The target is a putative pterin-4-alpha-carbinolamine dehydratase from the Patescibacteria group: MKIHLTDKKCVACEGGIPPLTPDEIAVFQPQVSEWIVSKDGLSISRELTFKDFKEAVSFLNEVANVAEEEGHHPDINLHAFRKVSITLSTHAISGLSENDFIVAAKIDQLV

The starting binder is a nanobody (VHH): QVQLQESGGGLVQAGGSLRLSCAASGNTDSIYFMGWYRQAPGKEREFVAAISSDGSTGYADSVKGRFTISRDNAKNTVYLQMNSLKPEDTAVYYCASSVKLYWGQGTQVTVSS

Structure prediction before any mutation:
């Protein structure tokens, strides 16, 4: 059976695993093509613009539900009243893990 | 927990071919990413190829055009078809899932000139 990123659950990153390398990130990135990999390869981010403040806040509440369900939380910035920047990384390994891509794919389903 | 078992390694002449297999067992319905890495004596373990369950693949530059990764989701098995083998491909080949969280024991590939 084919498994999509959105079918997966985040697994606690208990340390001892190195972060994803650029070669490994390249395998995940096509599934979350709207997300930008940082220059240092340690985070991914997406910027979104909504119709108004209410829609931006409503979207953030949906993101919060995903983050709580997965136990993996993005950094969120709401600015210019309707612009949202979402950044994902895995602090326990100081870089990217599969969890970052799982949550990114689930957030994309909300857009 | 996921357990990985590599097979298919061996001795082959330069220019020849081998097909490695990696069978996954245990909690396999959570496996998205499976990859092959290799380690030659005195060198660091290096990425070779990976495949996602969505079918995205990636290859190290040193193996592009010669190696092909494929996946049989029904068998929870990933294959590495290695063609046009060179002596510098000699290494222990490791299978990994969940991006380096679970590893197999490795299978030796030796390419003789």
């Amino acid at each position: 059976m084919k498994i999509h990123l959105t079918d997966k659950k985040c697994v606690a990153c208990e340390g001892g695993i190195p972060p994803l390398t650029p070669d490994e990130i390249a395998v995940f990135q096509p599934q979350v093509s709207e997300w930008i990999v940082s220059k240092d390869g340690l985070s991914i981010s997406r910027e979104l613009t909504f119709k108004d403040f209410k829609e931006a806040v409503s979207f953030l509440n949906e993101v919060a539900n995903v983050a709580e369900e997965e136990g993996h939380h993005p950094d969120i910035n709401l600015h210019a009243f309707r612009k949202v920047s979402i950044t994902l990384s895995t602090h326990a390994i100081s870089g990217l893990s599969e969890n970052d891509f799982i949550v990114a794919a689930k957030i994309d389903q909300l857009v | 927990q996921v357990q990985l078992q590599e097979s298919g390694g061996g001795l082959v002449q330069a220019g020849g071919s081998l097909r490695l297999s990696c069978a996954a067992s245990g909690n396999t319905d959570s496996i998205y990413f499976m990859g092959w890495y290799r380690q030659a004596p005195g060198k660091e373990r290096e990425f070779v190829a990976a495949i996602s369950s969505d079918g995205s693949t990636g290859y190290a530059d040193s193996v592009k055009g010669r190696f092909t990764i494929s996946r049989d989701n029904a068998k929870n098995t990933v294959y590495l078809q290695m063609n046009s083998l060179k002596p510098e491909d000699t290494a222990v080949y490791y299978c990994a899932s969940s991006v380096k969280l679970y590893w197999g024991q490795g299978t030796q590939v030796t390419v003789s000139s």

The site takes in the target's N-terminal stretch (Ile3, His4, Leu5, Lys8), a loop around Pro19, and a helical face where acidic Asp23 and Glu24 adjoin hydrophobic Val27 and Phe28. Numbering is sequential along each chain, and every replacement is in the nanobody. "The parent" means the best design so far. Nothing here is measured; structures and outcomes alike are computed.

The first mutant changes serine 56 to asparagine in CDR2 and valine 99 to alanine in CDR3. It is predicted to bind better and becomes the parent. Position 56 trades a hydrogen bond to target Gln31 for one to the Val27 backbone and reaches Pro30, while Ala99 largely gives up packing against target Leu20 and Phe28. Binder Asn73 also gains a backbone bond to target Met1. Neither replacement can be credited separately.

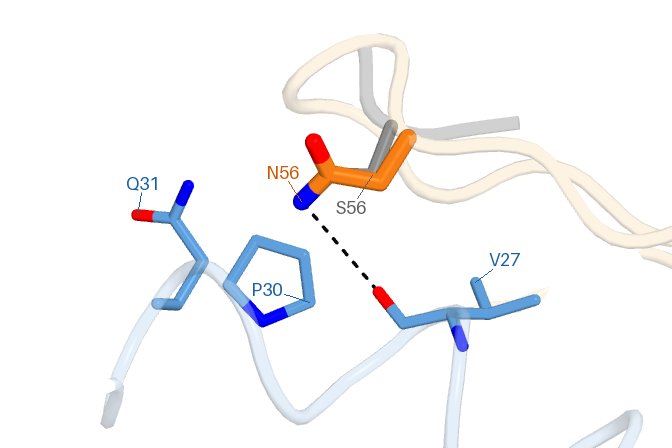
Serine 56 (gray) to asparagine (orange), with target Val27, Pro30 and Gln31 in blue. These views use one predicted model apiece and draw its polar contacts as dashes; a bond that most other predictions lack is treated as absent in the text.

Phenylalanine 33 to leucine, in CDR1, comes out worse than the parent in the prediction. Leucine still meets target Val27 and Phe28 but misses Glu24, and binder Asn56 loses its hold on target Val27. In this setting, the smaller side chain seems to cover too little of the helix.

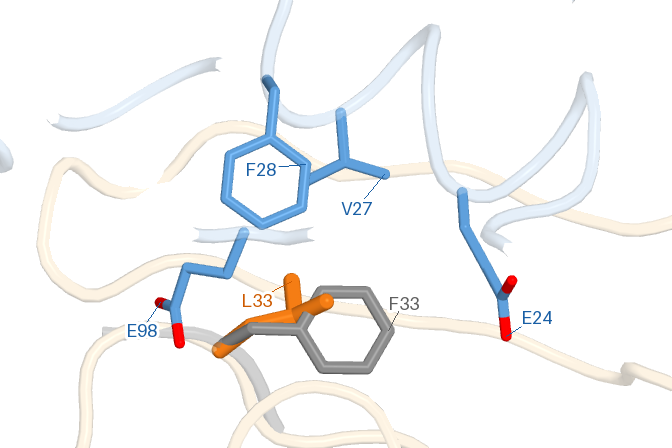
Phenylalanine 33 to leucine, with target Glu24, Val27 and Phe28.

With tyrosine 32 to phenylalanine in CDR1, expect a weaker grip. The ring keeps target Leu5, Lys8 and Phe28 and adds Gln31, but leaves Ile3 and His4. The hydroxyl may help seat it against the N-terminal stretch.

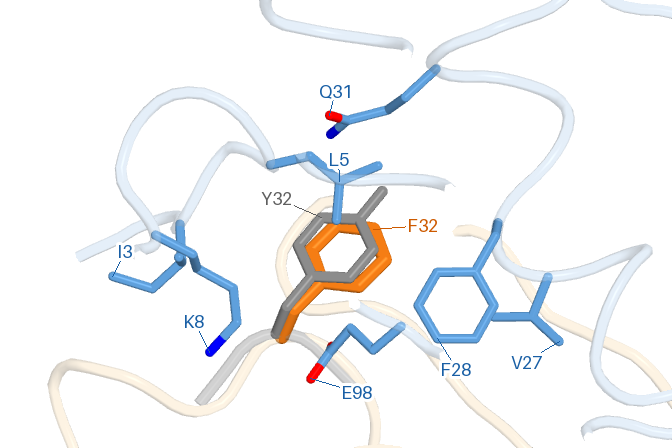
Tyrosine 32 to phenylalanine, with target Ile3, Leu5, Lys8 and Phe28.

Next come tyrosine 32 to asparagine, aspartate 54 to glutamate (CDR2) and lysine 100 to asparagine (CDR3). The parent is by far the better predicted binder. The mutant cannot be placed reliably, plausibly because it sacrifices both an aromatic anchor and the salt bridge to target Glu24.

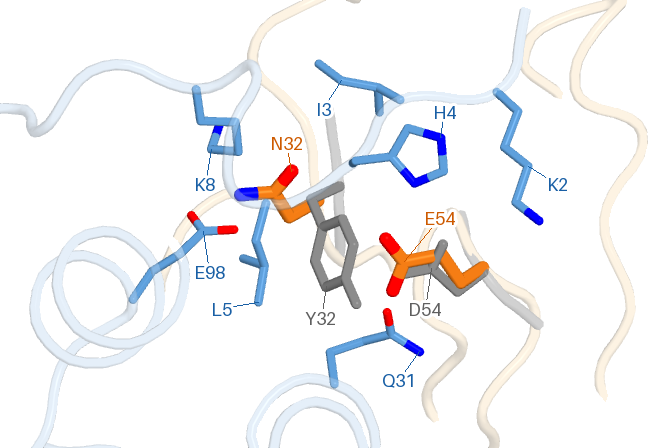
Tyrosine 32 to asparagine and aspartate 54 to glutamate, overlaid on the parent's pose near target His4 and Lys8.

Asparagine 56 to glycine is computed to be worse. Without a side chain, the position loses its hydrogen bond to target Val27 and its packing against Val27 and Pro30, which likely explains the drop.

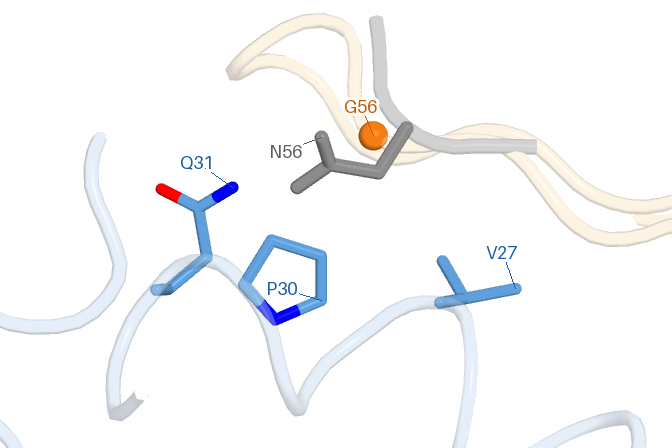
Asparagine 56 to glycine, with target Val27, Pro30 and Gln31.

Change serine 30 to isoleucine and phenylalanine 33 to isoleucine, both in CDR1, and the modelled hold is far weaker. Position 30 keeps its backbone bond to target Lys8, but Ile33 misses target Glu24, and binder Asn56 loses its hydrogen bond.

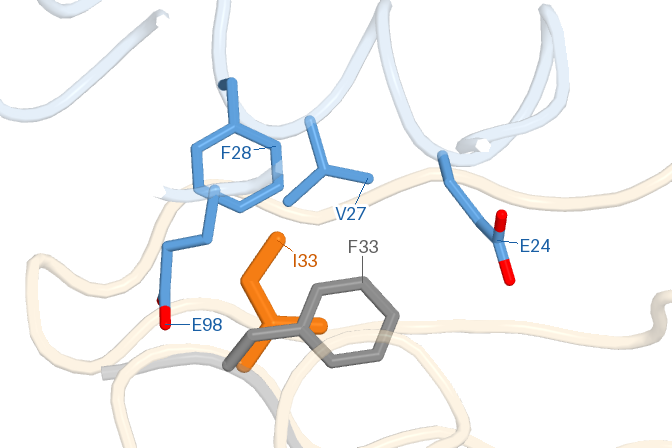
Phenylalanine 33 to isoleucine, with target Glu24, Val27 and Phe28.

Between the parent and phenylalanine 33 to isoleucine alone, the prediction favors the parent. The same contacts disappear as in the double mutant, yet the penalty is smaller. That suggests Ile30 adds a cost the contacts don't explain.

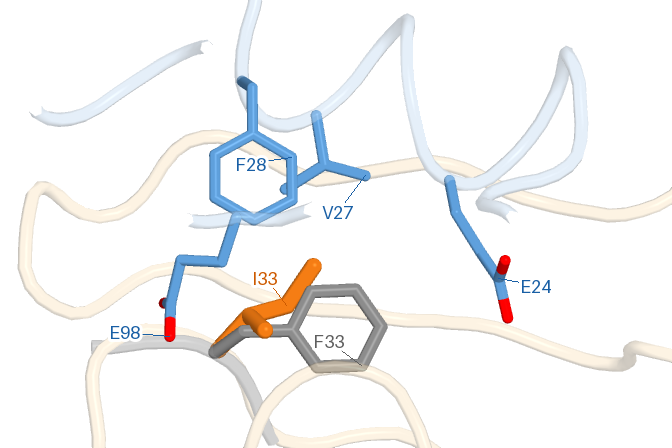
Phenylalanine 33 to isoleucine, near target Glu24, Val27, Phe28 and Glu98.

Tyrosine 32 to isoleucine, with serine 52 to alanine and tyrosine 59 to tryptophan in CDR2, is predicted to be far worse. Ile32 picks up target Glu98 but loses Ile3 and His4. The other two positions only graze the target before and after, so the missing tyrosine is the likeliest cause, though it isn't isolated.

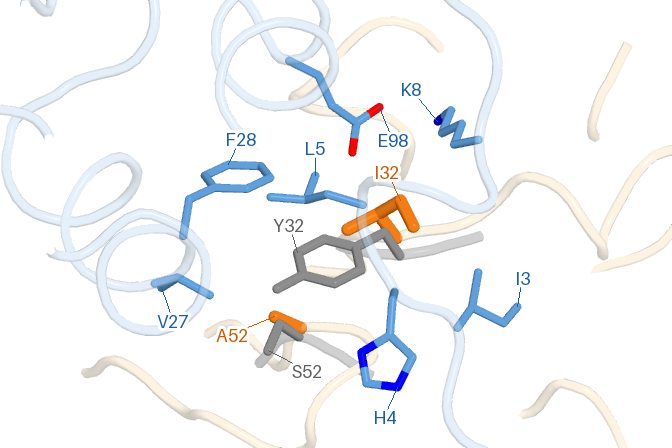
Tyrosine 32 to isoleucine and serine 52 to alanine, with target His4, Leu5, Val27 and Phe28.

With serine 30 to aspartate, expect an equally tight hold, so the parent stays. The bond to target Lys8 uses the binder's backbone and survives, and the new charge forms no salt bridge.

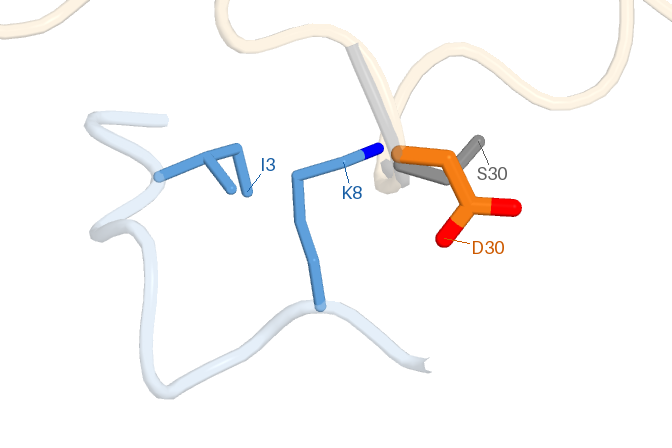
Serine 30 to aspartate, with target Ile3 and Lys8.

For isoleucine 31 to leucine in CDR1, neither mutant nor parent is the better predicted binder. Both isomers merely brush target Ile3 and Lys8, so their shape probably matters little. Isoleucine stays.

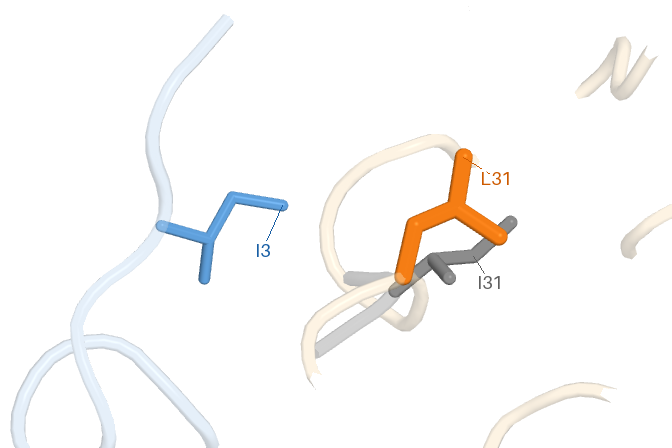
Isoleucine 31 to leucine, beside target Ile3.

Tyrosine 32 to histidine is computed to be far worse. The nanobody docks differently, and His32 makes no lasting contact. The smaller, more polar ring apparently cannot span the target's N-terminal stretch and Phe28.

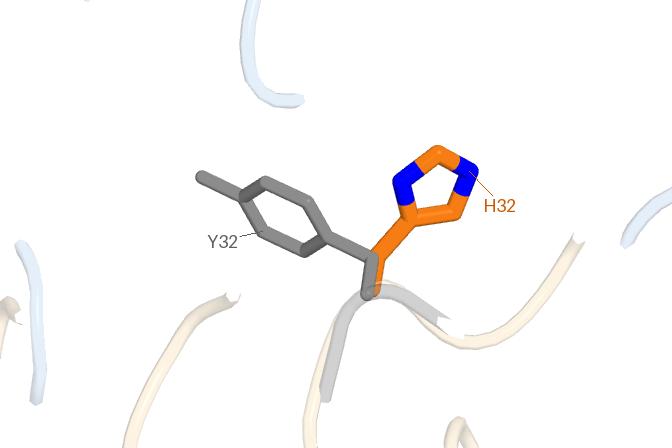
Tyrosine 32 to histidine, with the parent overlaid on the mutant's pose.

Change glycine 58 to glutamine in CDR2, and the expected grip is far weaker. Glycine lies just within reach of target Asp23 and Val27, whereas the mutant finds no dependable binding arrangement. A side chain this long may crowd the helix.

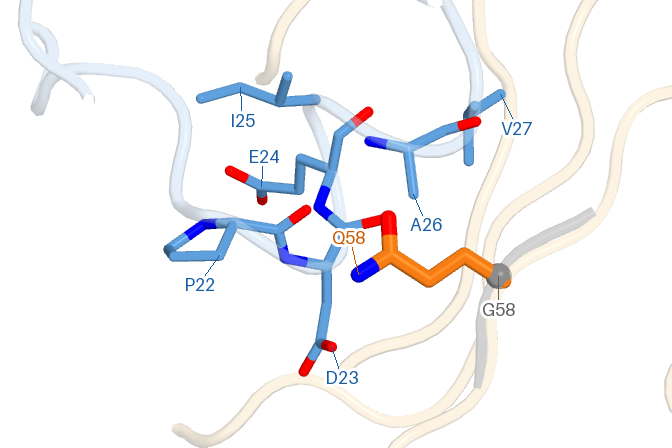
Glycine 58 to glutamine, overlaid on the parent's pose near target Asp23, Ala26 and Val27.

Threonine 57 to isoleucine, in CDR2, ties with the parent in the prediction and is not kept. Either residue only skims target Val27, so the extra hydrophobic surface seems to go unused.

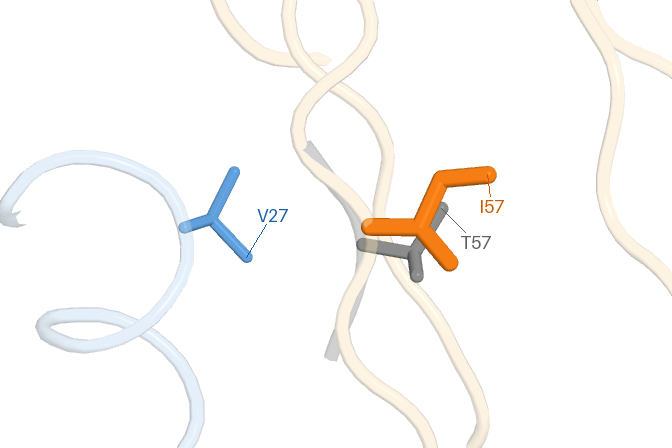
Threonine 57 to isoleucine, beside target Val27.

Serine 53 to glutamate, in CDR2, is computed to be better and becomes the parent. Serine bonds to the backbone of target Ile3; glutamate instead lies against His4 and forms a salt bridge with Lys8. Binder Asp54 gains a bond to the target's His4 backbone, and binder Asp29 takes over Ser30's bond to target Lys8. The charge pair and these adjustments appear to outweigh hydrogen bonds lost at binder Asn56 and Asn73.

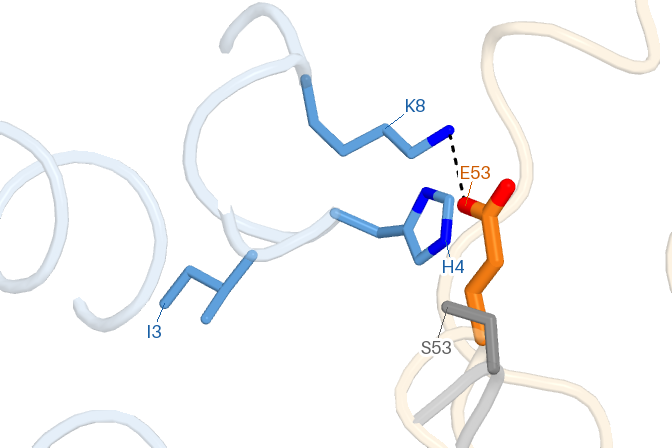
Serine 53 to glutamate, with target Ile3, His4 and Lys8.

With threonine 28 to glycine (CDR1) and lysine 100 to arginine, expect about the same hold, so neither is kept here. Binder position 28 has no stable contact either way. Arginine adds packing against target Pro18 but otherwise does lysine's job, pairing with Glu24 and bonding to the Pro19 backbone.

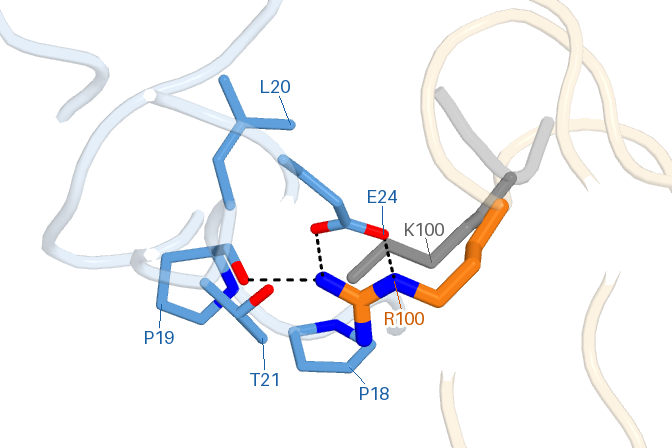
Lysine 100 to arginine, with target Pro18, Pro19 and Glu24.

Against isoleucine 31 to arginine plus phenylalanine 33 to valine, the parent is predicted to bind far better. The mutant has no trustworthy placement to read contacts from. Valine may be too small to cover the helix, and arginine may repel target Lys8.

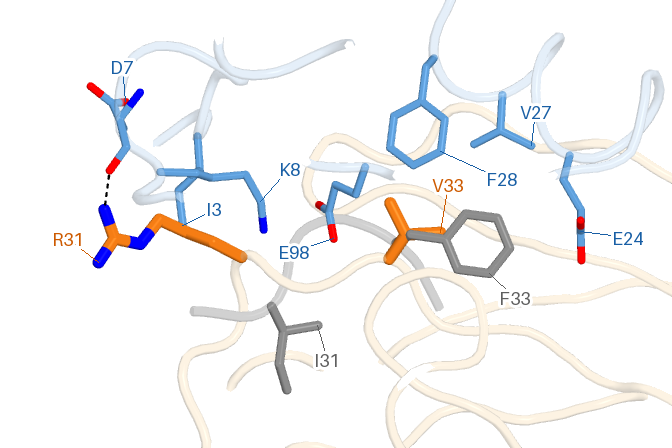
Isoleucine 31 to arginine and phenylalanine 33 to valine, with target Lys8, Glu24 and Phe28.

Combining phenylalanine 33 to leucine, glycine 58 to asparagine and lysine 100 to arginine gives better predicted binding, and all three carry forward. Asn58 bonds to the backbone of target Asp23 and rests against Ala26, Arg100 adds target Pro18, and Leu33 now reaches target Glu24 as well as Val27 and Phe28. Binder Phe47 loses its contact with target Glu24.

Given the earlier results for leucine and arginine, Asn58 is a tempting explanation: one methylene shorter than glutamine, it may fit where that residue doesn't. But no mutant isolates it, and the parent now carries Glu53, so the gain belongs to the combination.

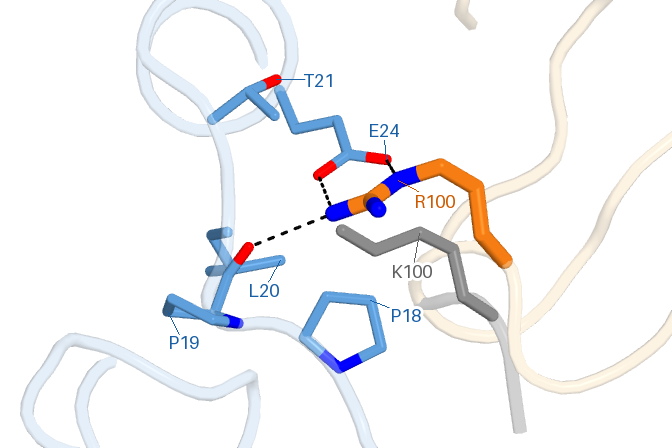
Lysine 100 to arginine, beside target Pro18, Pro19, Leu20 and Glu24.

Change isoleucine 31 to aspartate, aspartate 54 to tryptophan and asparagine 56 to histidine, and the modelled hold is far weaker. Trp54 packs widely but lacks aspartate's bonds to the backbone of target His4 and Leu5. Binder positions 29 and 31 release target Lys8, His56 misses target Pro30, and binder Tyr32 loses target His4 and Leu5. Bulk seems a poor substitute for this polar network.

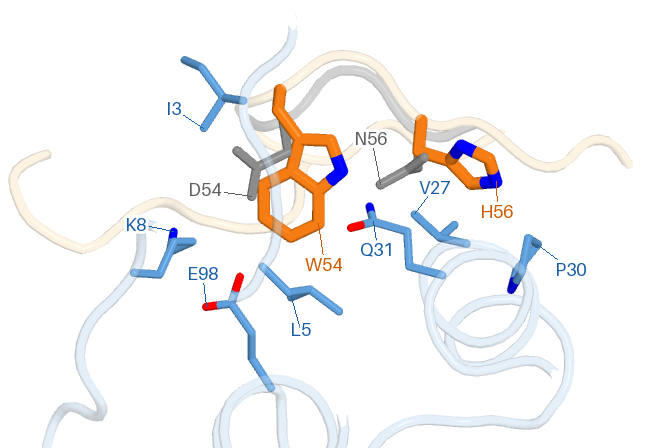
Aspartate 54 to tryptophan and asparagine 56 to histidine near target Leu5, Val27 and Gln31, with the parent overlaid on the mutant's pose.

The best design carries Leu33, Glu53, Asn56, Asn58, Ala99 and Arg100, and is predicted to bind far better than the start, with a confidently modelled interface: QVQLQESGGGLVQAGGSLRLSCAASGNTDSIYLMGWYRQAPGKEREFVAAISEDGNTNYADSVKGRFTISRDNAKNTVYLQMNSLKPEDTAVYYCASSARLYWGQGTQVTVSS

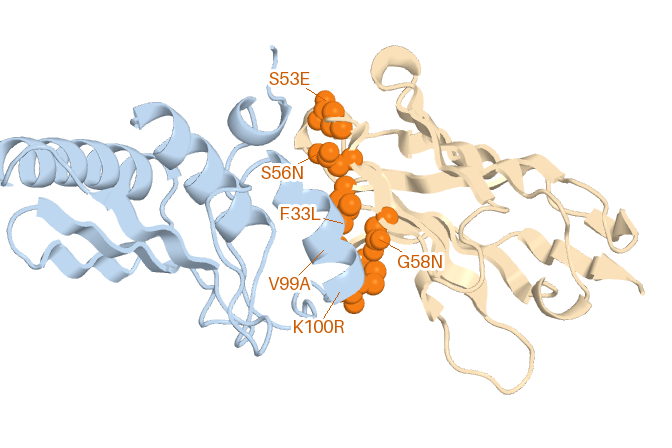
The final complex, with the target pale blue, the binder pale orange and changed side chains as orange spheres.

Against the target's N-terminal stretch, the predictions favor tyrosine at binder position 32 for broad packing, glutamate at 53 to pair with target Lys8, and aspartate at 54 to bond to the target's backbone. CDR1 also holds target Lys8 through backbone hydrogen bonds.

Along the helix, they favor a hydrophobic residue at binder position 33 that covers target Glu24, Val27 and Phe28: phenylalanine, or leucine in the final combination. Asparagines at 56 and 58 supply compact polar contacts, while binder Tyr37 and a lysine or arginine at 100 engage target Glu24.

They disfavor replacing binder Tyr32, beta-branched residues at 33, glycine at 56, glutamine at 58, and the combinations that enlarge Asp54. Hydrophobic swaps at the fringe, such as leucine at 31 or isoleucine at 57, bring no predicted gain.